Mutating a nanobody against a TIGR01244 family phosphatase

The target, a TIGR01244 family phosphatase from Pseudomonadota: MSEKPDETQWKAVTDDFAVMGQLQPGDIDALAAAGFGAIICNRPDGEAPDEPQFDAIGEAARNAGLQARYIPVSNQVGLTPENVADMKAALAELPKPVLAYCRSGARSAKLYEAAQG

The starting nanobody: EVQLQASGGGFVQPGGSLRLSCAASGYTFSIFTMGWFRQAPGKEREFVSAIGWRSSGTTYYADSVKGRFTISRDNSKNTVYLQMNSLRAEDTATYYCAPARITGSGIPVPNPDYWGQGTQVTVSS

Structure prediction before any mutation:
Amino acid sequence: MSEKPDETQWKAVTDDFAVMGQLQPGDIDALAAAGFGAIICNRPDGEAPDEPQFDAIGEAARNAGLQARYIPVSNQVGLTPENVADMKAALAELPKPVLAYCRSGARSAKLYEAAQG
Amino acid sequence: EVQLQASGGGFVQPGGSLRLSCAASGYTFSIFTMGWFRQAPGKEREFVSAIGWRSSGTTYYADSVKGRFTISRDNSKNTVYLQMNSLRAEDTATYYCAPARITGSGIPVPNPDYWGQGTQVTVSS
Repeated sequence: MSEKPDETQWKAVTDDFAVMGQLQPGDIDALAAAGFGAIICNRPDGEAPDEPQFDAIGEAARNAGLQARYIPVSNQVGLTPENVADMKAALAELPKPVLAYCRSGARSAKLYEAAQG
Repeated sequence: EVQLQASGGGFVQPGGSLRLSCAASGYTFSIFTMGWFRQAPGKEREFVSAIGWRSSGTTYYADSVKGRFTISRDNSKNTVYLQMNSLRAEDTATYYCAPARITGSGIPVPNPDYWGQGTQVTVSS
């Protein structure tokens, strides 16, 4: 059975990494309370005009004591050597557990798997 | 509002056992990594044990408790347990549970704003 989270819950991929769908700045305090140390945004700014851009999520993360990184993965281009390398570097640096998001979490999970090798 | 309720403390002779429980309520998102920490009078808070979310999840133990304490969790009850065996006078402390994260040092640390009430463990002959 898939352990895909519902729209309000993260889904663990490994012991150190979880994915989720689109975040709002208001979610960040609750994610900090859940024990996450870092947020990775995999959704390109502008993909969904009505959703917050990375700057808003990054500011909320900083205010909550979390680190944040922007590693966009477009649906049109997909995984690239550059975004895989950026993901590897981020995962090596960021405090754990890490939460990554895109629209649904699917791209975040794929990028994570590619970054493992 | 989030709450963490630690329980199961008490008085026990050296060599005895106790089982602590920590129940979480009011959380919007499930807690990924949960940790146990303790503080003896006049000492700094120290890490005891932590456990990740997955059923095969990673467990962490301070060297001073390794082999004597076992952490476990029941996600259906939002509860984490600490089985403490072979207790020593040095284990006397107030025990707290908190969400934990792993820093670059690899040692789990608590999220500083999310302490619950502690439970007293006293090991004395």

The site spans the target's strand and loops from Thr8 to Met20, a helix and following loop from Asp27 to Gly37, and patches around Gly65 and Pro97. The nanobody's CDR1 sets Phe29 and Phe32 against target Trp10 and its neighbours, CDR2 meets Asp15, and CDR3 runs past Ala33, Gly65 and Lys96. Residues are numbered sequentially along each chain, not by an antibody scheme, and mutations are always in the nanobody. All structures and changes in binding here are computed, and none is confirmed by measurement.

Trial 1 mutates tyrosine 114 to asparagine in CDR3, and computed binding goes down. The tyrosine lies against target Ala32 and Ala33 and hydrogen bonds to the Asp29 backbone, whereas asparagine makes no lasting contact, probably being too short and polar to cover these alanines. Nanobody Ile31 also loses target Ala34, and Arg54 loses Thr14. The starting design remains the running best.

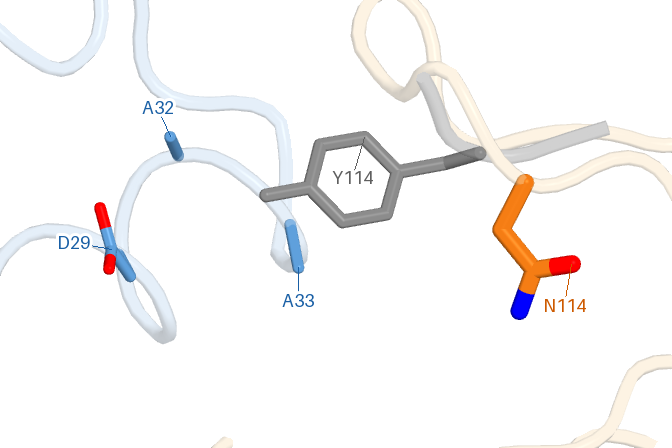
Tyrosine 114 to asparagine beside target Asp29, Ala32 and Ala33, with the old side chain gray, the new one orange and target residues blue. Each close-up shows one of several predicted models, with close polar atoms joined by dashes; a bond that most other predictions lack is treated as absent in the text.

Trial 2 combines threonine 28 to glycine in CDR1 with arginine 54 to proline in CDR2, giving a far poorer predicted binder. Thr28 only grazes the target, while Arg54 rests on target Ala12, Thr14 and Asp15 and hydrogen bonds to the Val13 backbone. The variant has no reliable pose. Proline lacks arginine's reach and constrains the loop, though the glycine may share responsibility.

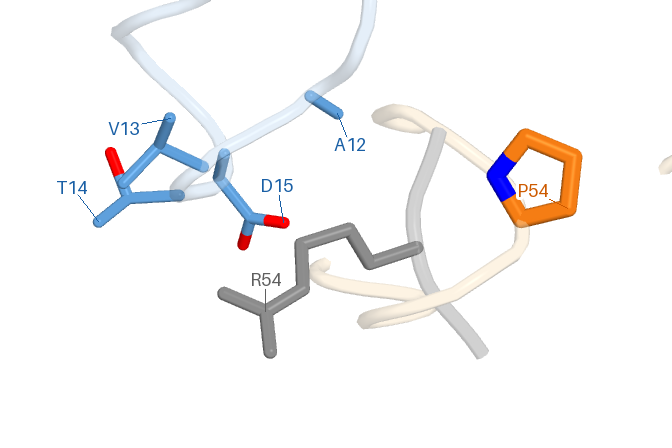
Arginine 54 to proline near target Ala12, Val13, Thr14 and Asp15.

In trial 3, alanine 100 becomes threonine in CDR3, and computed binding goes up. Both side chains only brush target Gly35 and Pro97, and nanobody Tyr114 loses its contact with Ala32, so the contacts do not explain the gain. Thr100 is carried forward in the new running best.

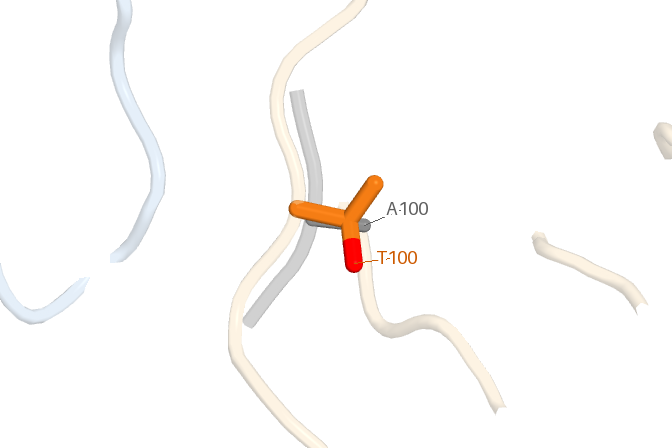
Alanine 100 to threonine, with no target residue close enough to be drawn.

Trial 4 pairs phenylalanine 32 to valine with arginine 101 to tyrosine. Computed binding goes down sharply. In CDR1, Phe32 fills a largely nonpolar patch including target Trp10, Ala12, Ala18, Phe36 and Pro97, and its backbone hydrogen bonds to that of Ala34. In CDR3, Arg101 lies on target Gly37 and bonds to the Gly65 backbone. The variant cannot be placed with confidence. Valine would fill less of the patch and tyrosine would remove a flexible, charged donor, so either could be the cause.

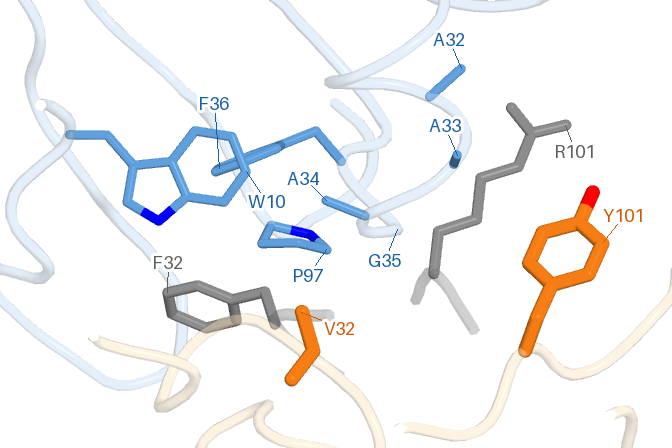
Phenylalanine 32 to valine and arginine 101 to tyrosine, with target Trp10, Ala34, Phe36 and Pro97.

Trial 5 changes phenylalanine 29 to glycine, which makes a much poorer predicted binder. This CDR1 ring nestles among target Thr8, Gln9, Trp10, Met20, Asp27, Ala30 and Leu31. Without it no convincing complex emerges, suggesting that burying a large hydrophobic side chain here anchors the nanobody.

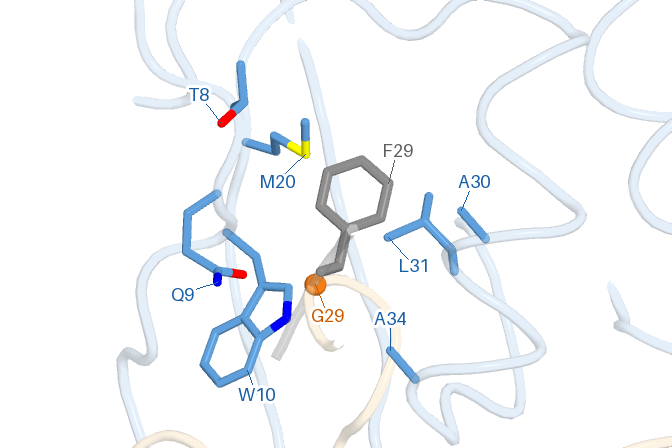
Phenylalanine 29 to glycine, laid onto the earlier pose, among target Trp10, Met20, Ala30 and Leu31.

With isoleucine 31 to tyrosine in trial 6, computed binding goes down steeply. Ile31 sits between the CDR1 phenylalanines in sequence and presses on target Ala34. The variant's placement is uncertain, but a bulky ring may disturb a close fit in this part of the loop.

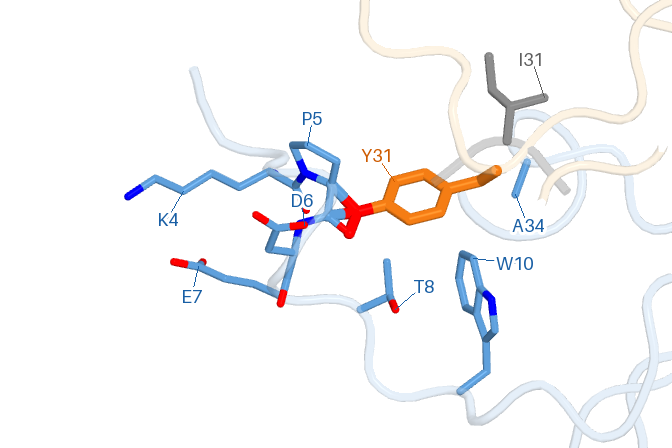
Isoleucine 31 to tyrosine near target Thr8, Trp10 and Ala34.

Trial 7 takes glycine 57 to phenylalanine in CDR2, and the result is a far poorer predicted binder. Gly57 makes only glancing contact with target Asp15, and the variant finds no dependable pose. The ring might crowd Asp15, which hydrogen bonds to nanobody Thr58, or the loop may need a backbone shape that glycine adopts easily.

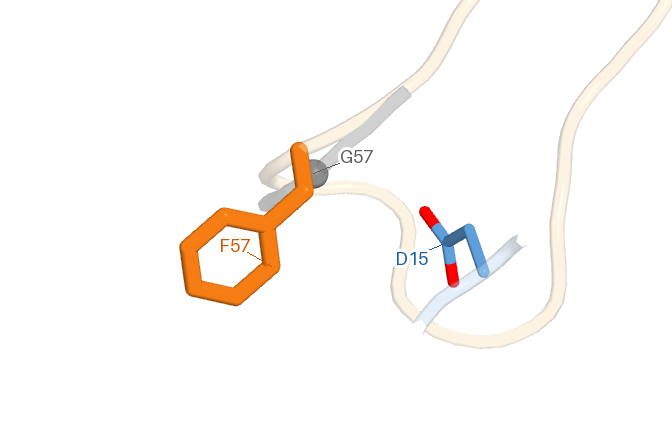
Glycine 57 to phenylalanine beside target Asp15.

Trial 8 joins isoleucine 31 to leucine with tyrosine 114 to isoleucine. Computed binding goes down by a wide margin. The original residues cover target Ala34 and Ala33 respectively, and their replacements yield no trustworthy arrangement. Both are hydrophobic, so shape may matter as well as greasiness, although their effects cannot be separated.

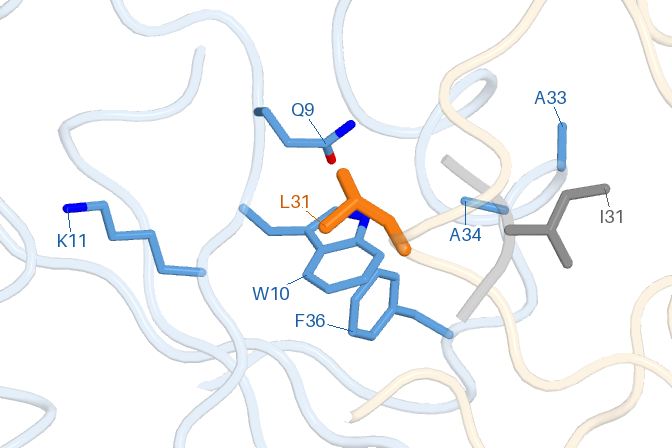
Isoleucine 31 to leucine, laid onto the earlier pose, near target Trp10, Ala34 and Phe36.

In trial 9, tyrosine 27 to phenylalanine and tyrosine 114 to leucine together make a much poorer predicted binder. These tyrosines, from CDR1 and CDR3, both lean on target Ala33. The variant is not docked reliably, and the loss could stem from the missing hydroxyl at 27, the missing tyrosine ring at 114, or both.

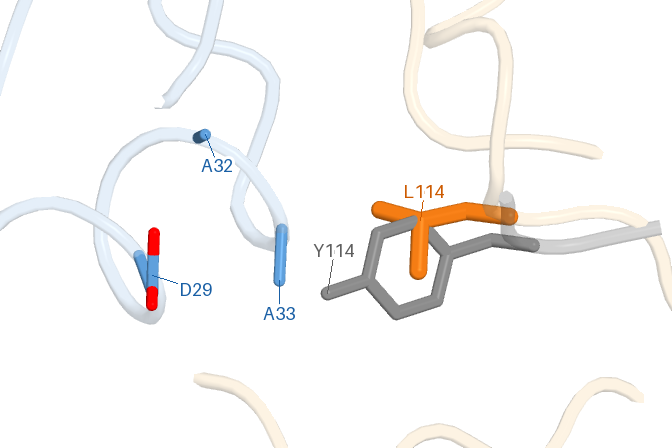
Tyrosine 114 to leucine, laid onto the earlier pose, beside target Asp29, Ala32 and Ala33.

Trial 10 mutates arginine 54 to lysine and arginine 101 to glutamate, and computed binding goes down a long way. In the running best, Arg54 hydrogen bonds through its backbone to target Asp15, which lysine could also do. Glutamate cannot donate Arg101's hydrogen bond to the Gly65 backbone, making it the likelier culprit, but the mutations are not isolated and the pose is unresolved.

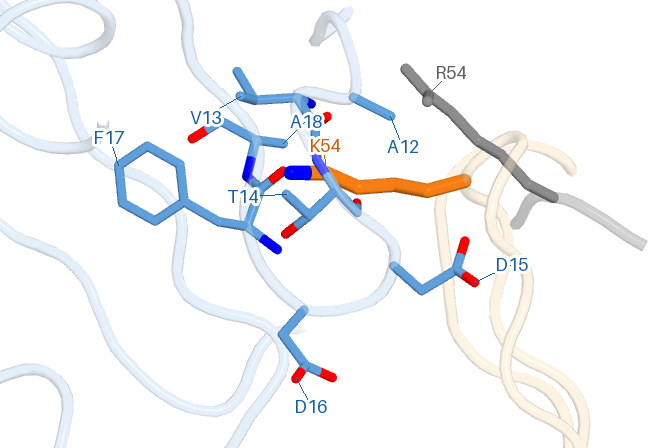
Arginine 54 to lysine, laid onto the earlier pose, along target Ala12 to Ala18.

Trial 11, glycine 104 to tyrosine in CDR3, produces a far poorer predicted binder. Gly104 skims target Glu93, Leu94 and Pro95. No credible pose is found with tyrosine, perhaps because the loop passes too close to accommodate a ring.

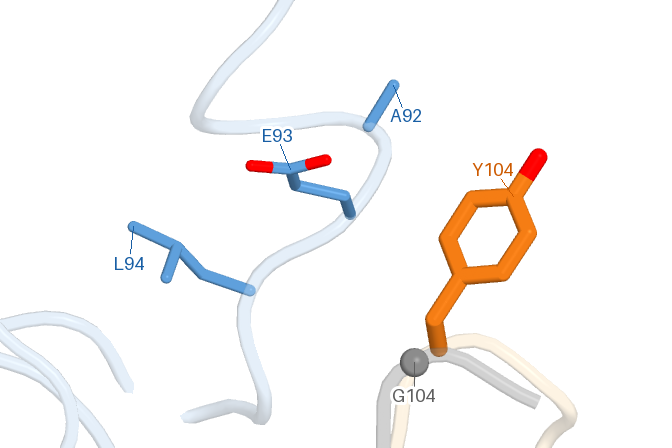
Glycine 104 to tyrosine, laid onto the earlier pose, near target Ala92, Glu93 and Leu94.

Trial 12 changes arginine 101 to methionine, and computed binding goes down heavily. Methionine is long enough that it might still lie across target Gly37, but its side chain has no donor for the Gly65 backbone. The complex becomes uncertain, pointing to a role for arginine's hydrogen bond or positive charge.

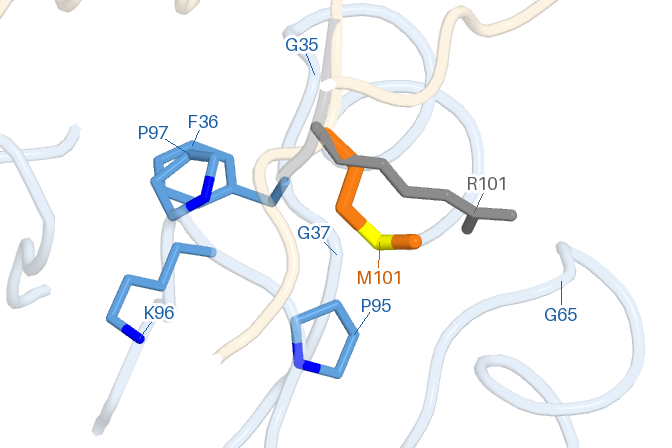
Arginine 101 to methionine, laid onto the earlier pose, near target Gly37, Gly65 and Lys96.

Glycine 104 to aspartate, in trial 13, gives a much poorer predicted binder. The light contact with target Glu93 to Pro95 gives way to an ill-defined pose. Aspartate adds bulk and brings a negative charge near Glu93, and either could be unfavorable.

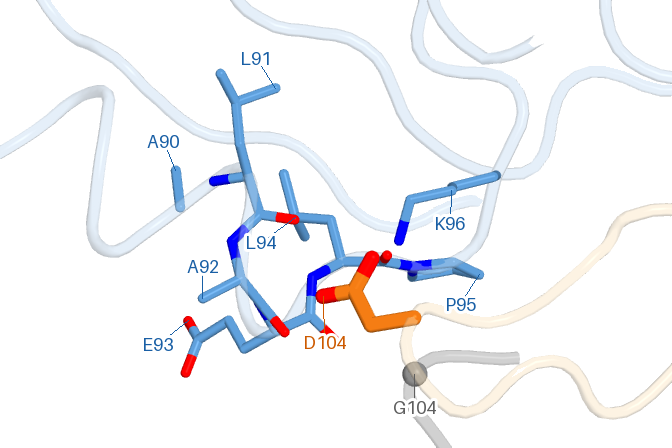
Glycine 104 to aspartate, laid onto the earlier pose, near target Glu93, Leu94 and Pro95.

Trial 14 couples threonine 100 to leucine with tyrosine 114 to arginine. Computed binding goes down greatly. Thr100 is at the fringe of target Gly35 and Pro97, Tyr114 covers Ala33, and the variant has no settled position. Leucine may be too large or arginine ill suited to a nonpolar surface, and this trial cannot distinguish them.

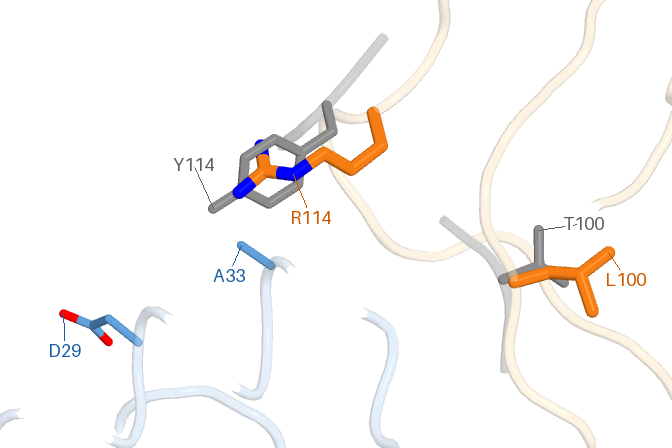
Threonine 100 to leucine and tyrosine 114 to arginine, with target Asp29 and Ala33.

In trial 15, arginine 101 becomes lysine, and computed binding is essentially unchanged. Lysine keeps both the packing on target Gly37 and the hydrogen bond to the Gly65 backbone. Set beside methionine, this suggests that the position needs a long, positively charged donor. The running best retains arginine.

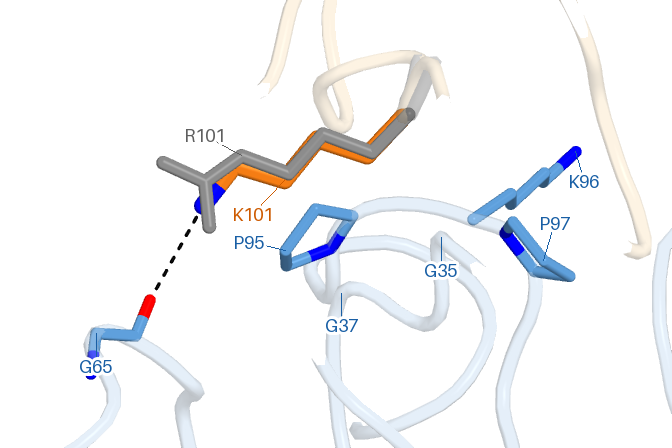
Arginine 101 to lysine near target Gly37, Gly65 and Lys96.

Trial 16 combines phenylalanine 29 to isoleucine with glycine 104 to asparagine, making a far poorer predicted binder. Isoleucine would fill less of the space by target Trp10, Met20 and Leu31, while asparagine adds bulk near Glu93. The modelled placement is unreliable, and both positions have already proved sensitive on their own.

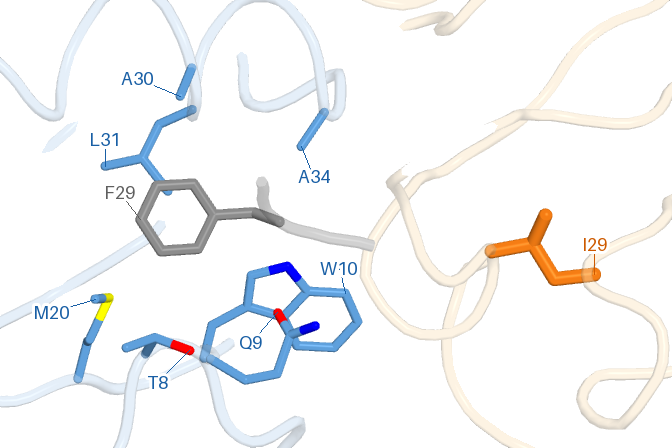
Phenylalanine 29 to isoleucine, laid onto the earlier pose, among target Trp10, Met20 and Leu31.

Trial 17 introduces proline 110 to alanine and asparagine 111 to tyrosine in CDR3. Computed binding goes up. Position 110 has no persistent target contact before or after. Asn111 hydrogen bonds to the target's Ala32 backbone, whereas tyrosine packs on Ala32 and reaches the Ala64 backbone with a hydrogen bond. Nanobody Pro99 meanwhile loses Ala33. The added packing may help, as may a loop freed from proline, and both mutations enter the running best.

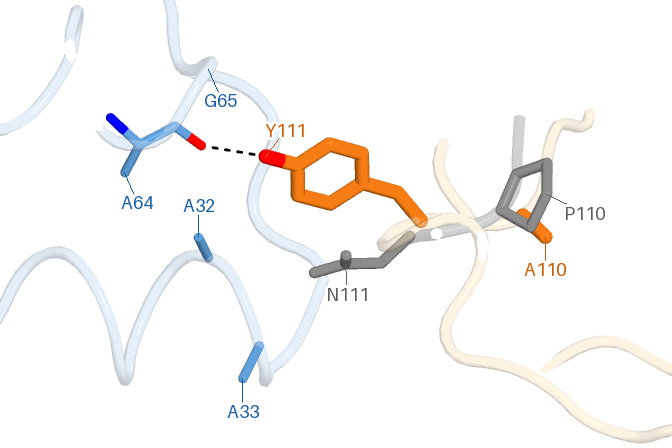
Proline 110 to alanine and asparagine 111 to tyrosine, with target Ala32, Ala33, Ala64 and Gly65.

Trial 18 mutates glycine 104 to serine and tyrosine 111 to valine, giving a better predicted binder. Serine, like glycine, only skirts the target around Glu93 and Pro95, and may be small enough to fit where larger residues seemingly do not. Valine gives up the Ala32 and Ala64 contacts and settles against target Gly35, while nanobody Pro99 regains Ala33. The hydrogen bond at 111 thus appears dispensable. Neither mutation can be credited alone, and both are kept.

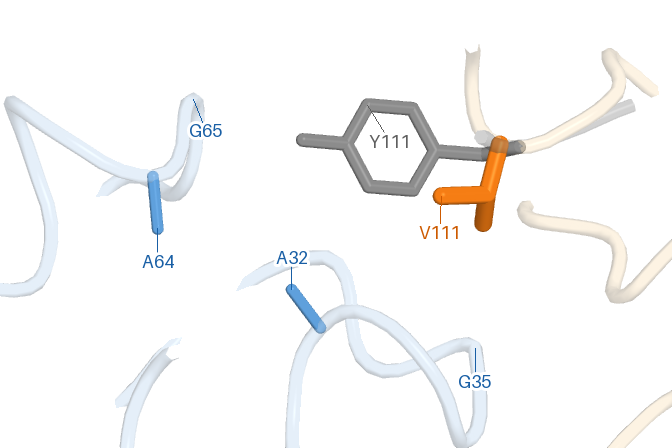
Tyrosine 111 to valine near target Ala32, Gly35, Ala64 and Gly65.

This design is the overall best, a far better predicted binder than the start, with a confidently modelled interface. It differs by Thr100, Ser104, Ala110 and Val111, all in CDR3.

Its sequence: EVQLQASGGGFVQPGGSLRLSCAASGYTFSIFTMGWFRQAPGKEREFVSAIGWRSSGTTYYADSVKGRFTISRDNSKNTVYLQMNSLRAEDTATYYCAPTRITSSGIPVAVPDYWGQGTQVTVSS

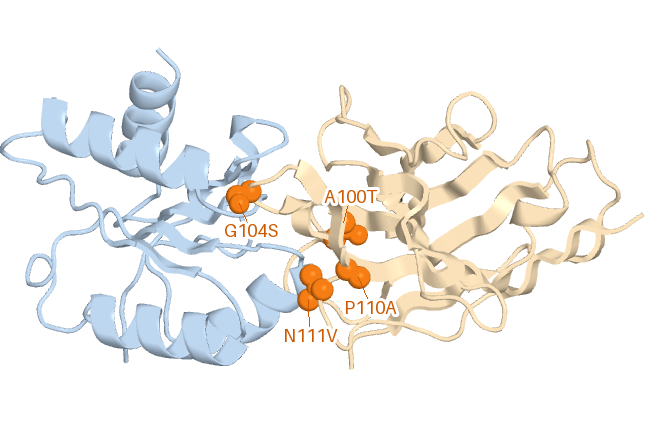
The final complex, with the target pale blue, the nanobody pale orange and side chains that differ from the start as orange spheres.

Against this target, the predictions favor an intact hydrophobic CDR1: a large ring at 29 against target Trp10, Met20 and Leu31, isoleucine at 31 on Ala34, and probably phenylalanine at 32 against Phe36 and Pro97, though that residue is never changed alone. They favor tyrosine at 114 over target Ala33 and arginine or lysine at 101 to reach the Gly65 backbone. The nanobody's hydrogen bonds from Ser30 to Gln9 and Trp10, Thr58 to Asp15, and Ile102 to Lys96 are present in both the starting and final models but are untested.

The predicted gains lie at the CDR3 edge of the interface, with threonine at 100 and, in combination, serine at 104, alanine at 110 and valine at 111. The predictions argue against stripping the ring from 29, removing the charged donor at 101, shortening 114 to asparagine, placing large rings at 31, 57 or 104, and putting an acid at 104 beside target Glu93.